Nanobody substitutions at the surface of archaeal RadA

The nanobody covers a short strand near the start of the target chain, a neighboring patch of helices and the loops beside them. The target sequence comes from RadA, an archaeal DNA repair and recombination protein. All structures and binding effects here are computed predictions, not measurements.

Target: MAEEIVNIQDLNGVGPVTAGKLRDAGYDSIASLAIAPIRELIEKAGLENSVALKISRAARETIQTDFVTSPPNSSMRGG

Starting nanobody: QVQLQESGGGLVQAGGSLRLSCAVSGILVRTSSLYWYRQAPGKQRELVAIILSGGHTAYADSAKGRFTISRDNTKNTVYLQMDNLKPEDTAVYYCNAERGFRFYWGQGTQVTVSS

Numbering runs sequentially along each chain, without an antibody scheme. Substitutions are always in the binder, and each mutant is compared with the parent sequence, the best design so far.

L52->K + F101->V changes two hydrophobic contacts. In CDR2, L52 rests on target A31, S32 and I35. In CDR3, F101 lies against target I8, D28, S29 and I30 and shares a backbone hydrogen bond with target V6. The mutant is predicted to bind far worse, with no reliable placement on the target. Either the added charge or the missing ring could be responsible.

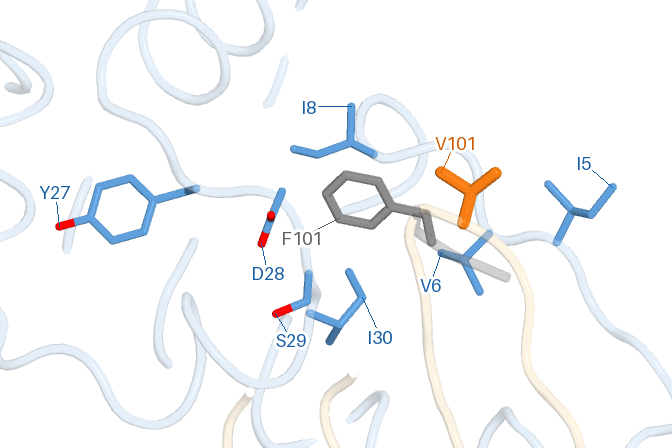
F101->V overlaid on the parent's pose near target V6, I8 and I30, with the old side chain gray, the new one orange and target residues blue. Only one of the repeated predictions is pictured each time, with dashes for its possible hydrogen bonds; the description keeps to bonds found in a majority of the models.

L52->P alters the same leucine over target A31, S32 and I35, this time alone. Predicted binding is reduced. Proline keeps A31 and I35 but loses S32, and its constrained backbone may suit this loop poorly.

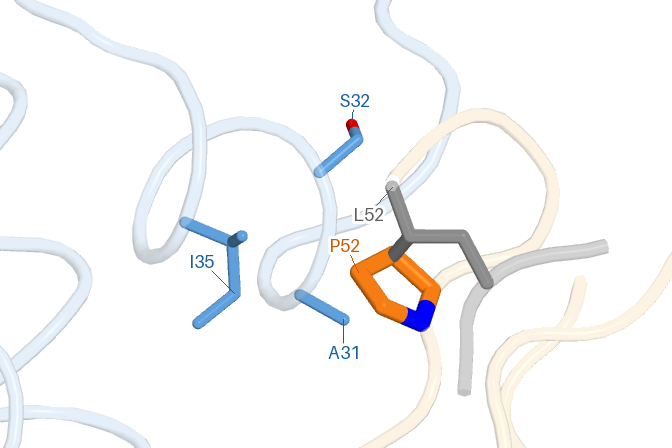
L52->P beside target A31, S32 and I35.

Y35->K + A58->I + F101->N touches all three CDRs. Binder Y35 hydrogen-bonds to the target A31 backbone and contacts target A31 and I63, A58 meets target I35, and F101 covers target I8 and I30. This mutant comes out far behind in the prediction and has no dependable pose. Losing two aromatic rings is a plausible cause, though the three effects cannot be separated.

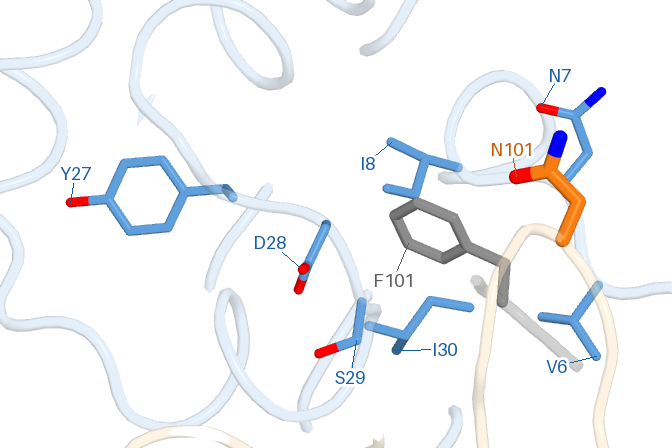
F101->N near target V6, I8, D28 and I30.

E98->K + G100->L + Y104->D falls within CDR3. E98 lies on target S29 and I30 and hydrogen-bonds to the backbone of target I30 and A31. G100 grazes target D28, and Y104 rests on target E3. Predicted binding is greatly reduced, and the docking is uncertain. Lysine cannot accept hydrogen bonds as glutamate does, and aspartate may repel E3, but neither is tested alone.

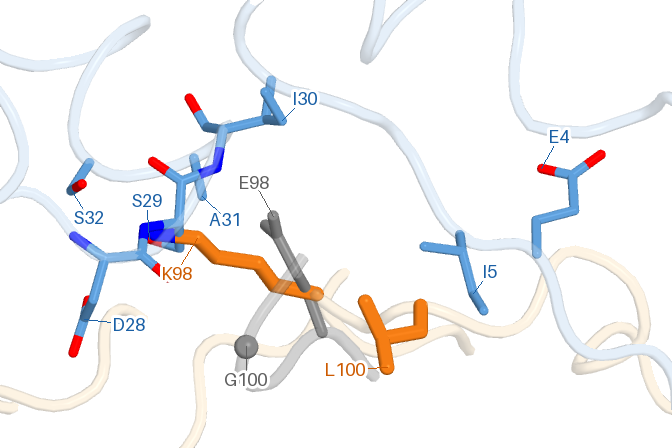
E98->K + G100->L overlaid on the parent's pose near target D28, S29, I30 and A31.

L52->S puts a small polar residue where leucine meets target A31, S32 and I35. The mutant is predicted to bind better and becomes the parent sequence. Serine keeps S32 and I35, and the pose shifts so that binder H56 contacts target I35 and P37 and hydrogen-bonds to target E40. The smaller side chain probably lets CDR2 settle against more of the target.

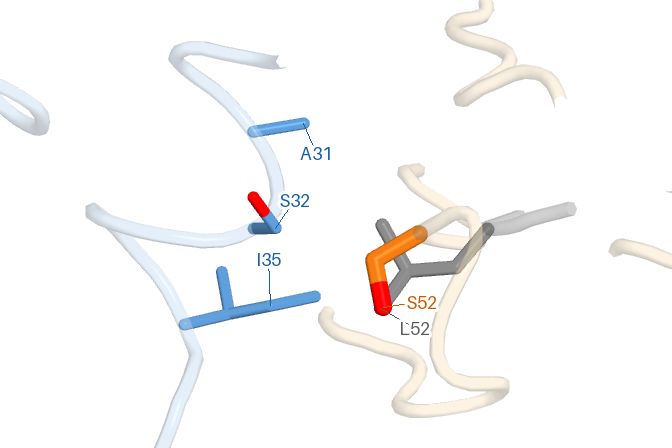
L52->S beside target A31, S32 and I35.

G54->D + Y104->R replaces a CDR2 glycine without steady contacts and the tyrosine lying on target E3. It comes out ahead in the prediction, and both substitutions are carried forward. R104 adds a salt bridge to E3, and binder I50 gains contact with target I63, while D54 sits near the like-charged target E40. The salt bridge may outweigh that repulsion, though the substitutions are not scored separately.

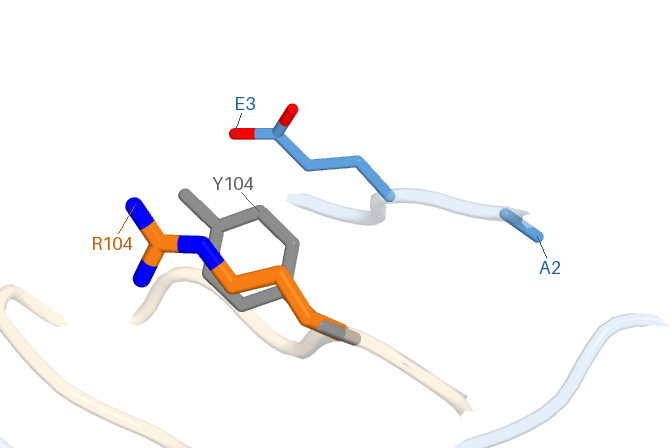
Y104->R beside target A2 and E3.

F101->N, on its own, removes a ring that now touches target I8, Y27, D28, S29 and I30, at a position with backbone hydrogen bonds to target V6 and D28. Predicted binding is sharply reduced. Asparagine holds only V6, the pose moves, and binder H56 loses target P37 and E40. A small amide apparently cannot fill this site, which fits the earlier mutants lacking F101.

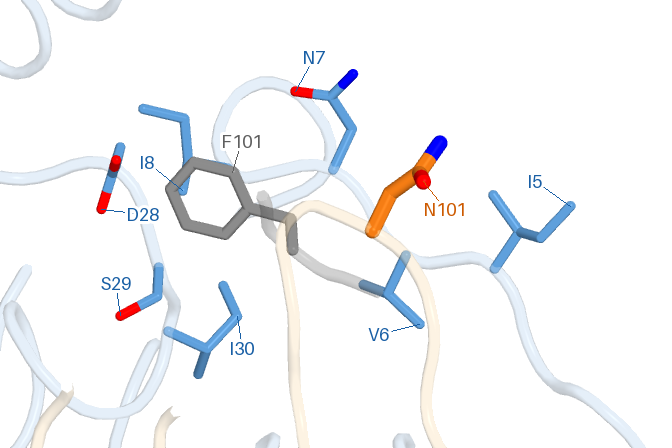
F101->N among target V6, I8, D28, S29 and I30.

A58->M + E98->Q enlarges the alanine on target I35 and neutralizes the glutamate bonded to the target I30 and A31 backbone. The pair is predicted to bind far worse, and no trustworthy complex emerges. Methionine may crowd I35, or glutamine may be a poorer partner for the backbone NH groups.

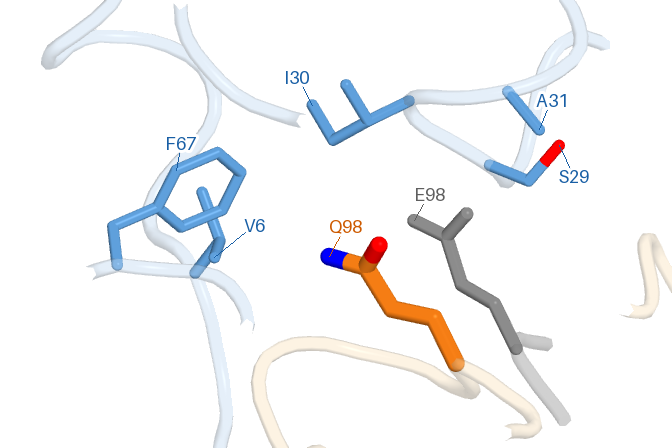
E98->Q overlaid on the parent's pose near target S29, I30 and A31.

G100->D + F103->L changes a glycine whose backbone now bonds to target D28 and a phenylalanine resting on target E4, V6, I30 and F67. The mutant comes out behind in the prediction. Both positions keep their backbone hydrogen bonds in a shifted pose, but D100 brings negative charge near D28, and L103 loses V6 and I30. Repulsion and thinner packing may both contribute.

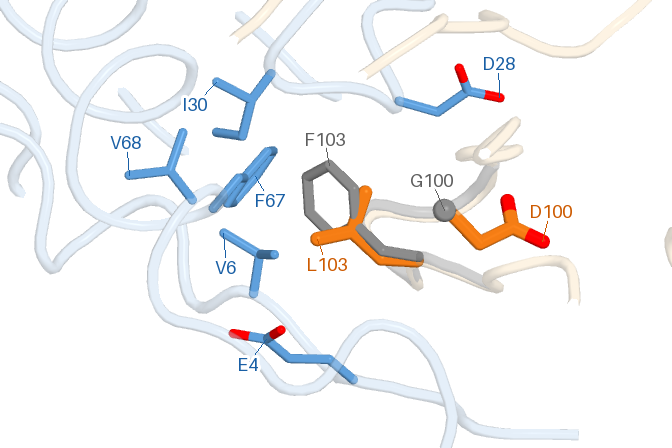
G100->D + F103->L near target E4, V6, D28, I30 and F67.

D54->R + T57->E + R104->H replaces the aspartate near target E40, a threonine skimming target I35 and the arginine paired with target E3. Predicted binding is improved, and all three enter the parent sequence. R54 forms a salt bridge with E40, hydrogen-bonds to the target A25 backbone and lies against target Y27 and S32. E57 still only skims I35, and H104 touches E3 without the salt bridge. Turning repulsion into attraction at 54 is the likeliest explanation, although no mutant isolates it.

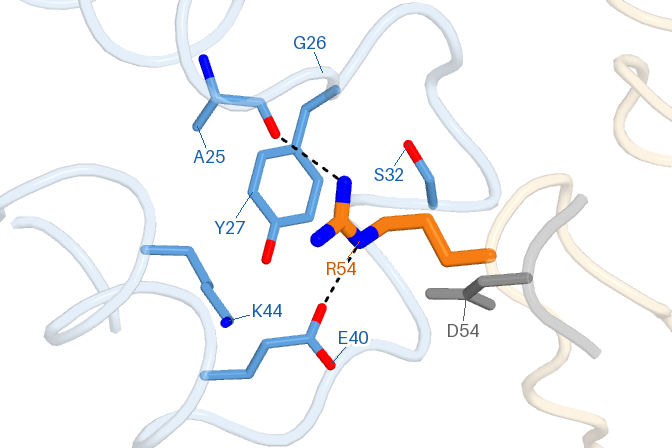
D54->R near target A25, Y27, S32 and E40.

H56->R + E98->T changes the histidine on target I35, P37 and E40 and the glutamate bonded to the target I30 and A31 backbone. It falls far behind in the prediction, without a credible binding pose. Threonine may be too short to reach that backbone, but arginine could also fit badly.

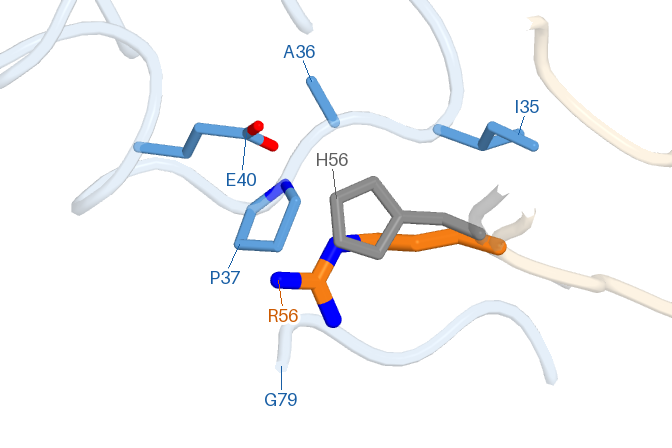
H56->R near target I35, P37 and E40.

Y35->S trims the CDR1 tyrosine that contacts target A31 and I63 and bonds to the A31 backbone. The mutant is predicted to bind much worse. Serine makes no lasting target contact, and binder R54 and F101 gain only some packing elsewhere. The hydroxyl probably needs the ring to carry it to the target.

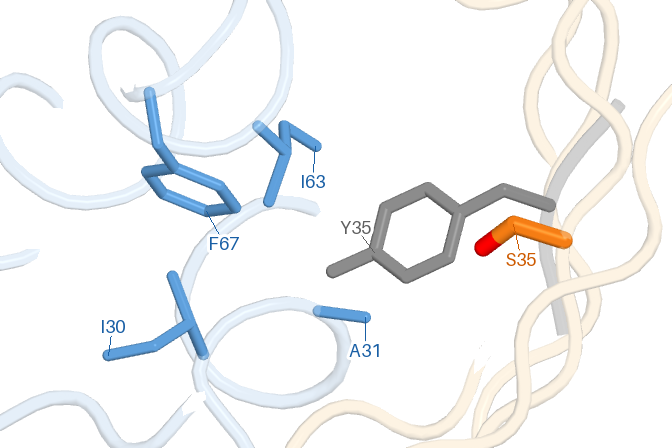
Y35->S near target I30, A31, I63 and F67.

S33->F replaces a CDR1 serine that hydrogen-bonds to target S29. Predicted binding is greatly reduced, leaving no well-defined pose. Phenylalanine cannot make that bond and may also be too bulky.

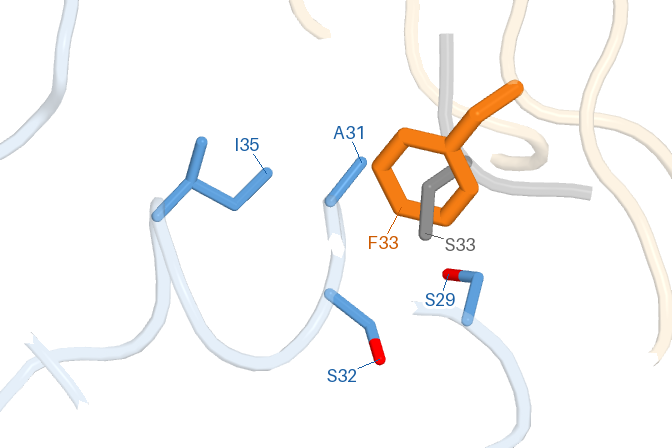
S33->F near target S29, A31, S32 and I35.

Y35->W offers a larger ring in place of the tyrosine on target A31 and I63. It comes out far behind in the prediction. Tryptophan touches both residues but loses the hydrogen bond to A31, and as the pose shifts, binder framework residues Y37 and L47 lose target I63. Together with the serine mutant, this suggests the site needs both tyrosine's size and its hydroxyl.

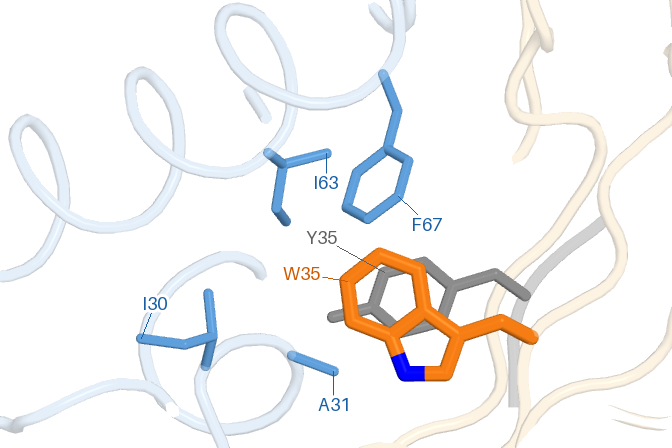
Y35->W near target I30, A31, I63 and F67.

S33->A removes just the hydroxyl that bonds to target S29. This mutant is predicted to bind far worse. Alanine only brushes target S29 and A31, and binder R54 loses target S32. Since both a small and a large nonpolar residue fare badly here, the hydrogen bond itself probably matters.

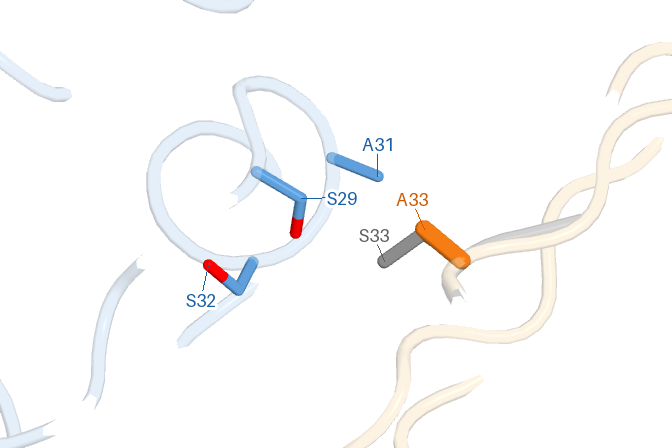
S33->A beside target S29, A31 and S32.

S52->G removes the side chain resting on target S32 and I35. Predicted binding is reduced. Glycine scarcely reaches I35, while binder R54 loses S32 and comes near the like-charged target K44. Serine seems small enough to let the loop settle yet large enough to support it.

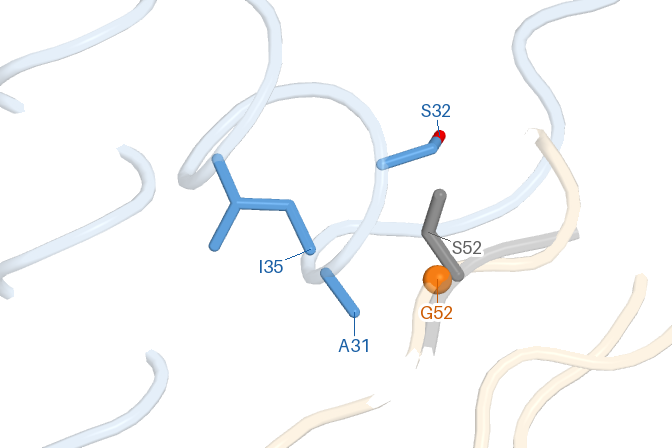
S52->G beside target A31, S32 and I35.

The best design is the D54->R + T57->E + R104->H mutant, which differs from the start by L52->S + G54->R + T57->E + Y104->H. It is predicted to bind far better than the starting nanobody, with a confidently modelled interface.

Final nanobody: QVQLQESGGGLVQAGGSLRLSCAVSGILVRTSSLYWYRQAPGKQRELVAIISSRGHEAYADSAKGRFTISRDNTKNTVYLQMDNLKPEDTAVYYCNAERGFRFHWGQGTQVTVSS

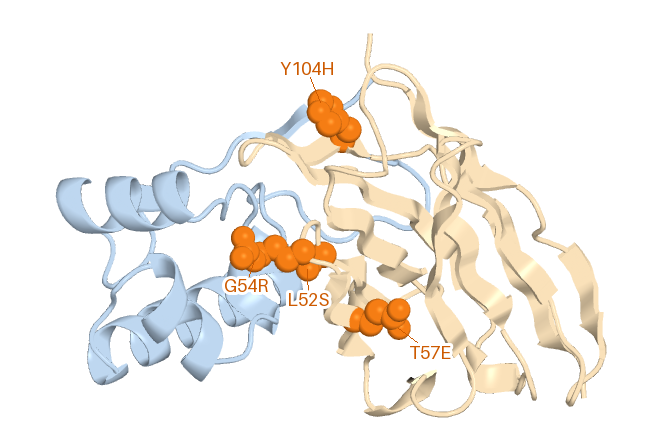
The final complex, with the target pale blue, the binder pale orange and side chains that differ from the start as orange spheres.

The predictions favor a binder whose CDR3 backbone pairs with target E4, V6 and D28, with aromatic rings at binder 101 and probably 103 covering the patch around target V6, I8 and I30. Around target S29 to A31, they favor precise hydrogen bonding from binder S33 and Y35. Binder E98 probably belongs with these, although it is only ever changed alongside other residues.

Over target S32, I35 and E40, the predictions favor serine at binder 52, in designs that keep H56 and A58 and place arginine at 54. Binder 104 appears more flexible, with tyrosine, arginine and histidine all modelled against target E3. They disfavor resizing binder Y35, removing the hydroxyl at 33 or the ring at 101, and putting proline or glycine at 52. Acidic side chains facing target E3, D28 or E40 also look best avoided, though that evidence comes only from combined substitutions.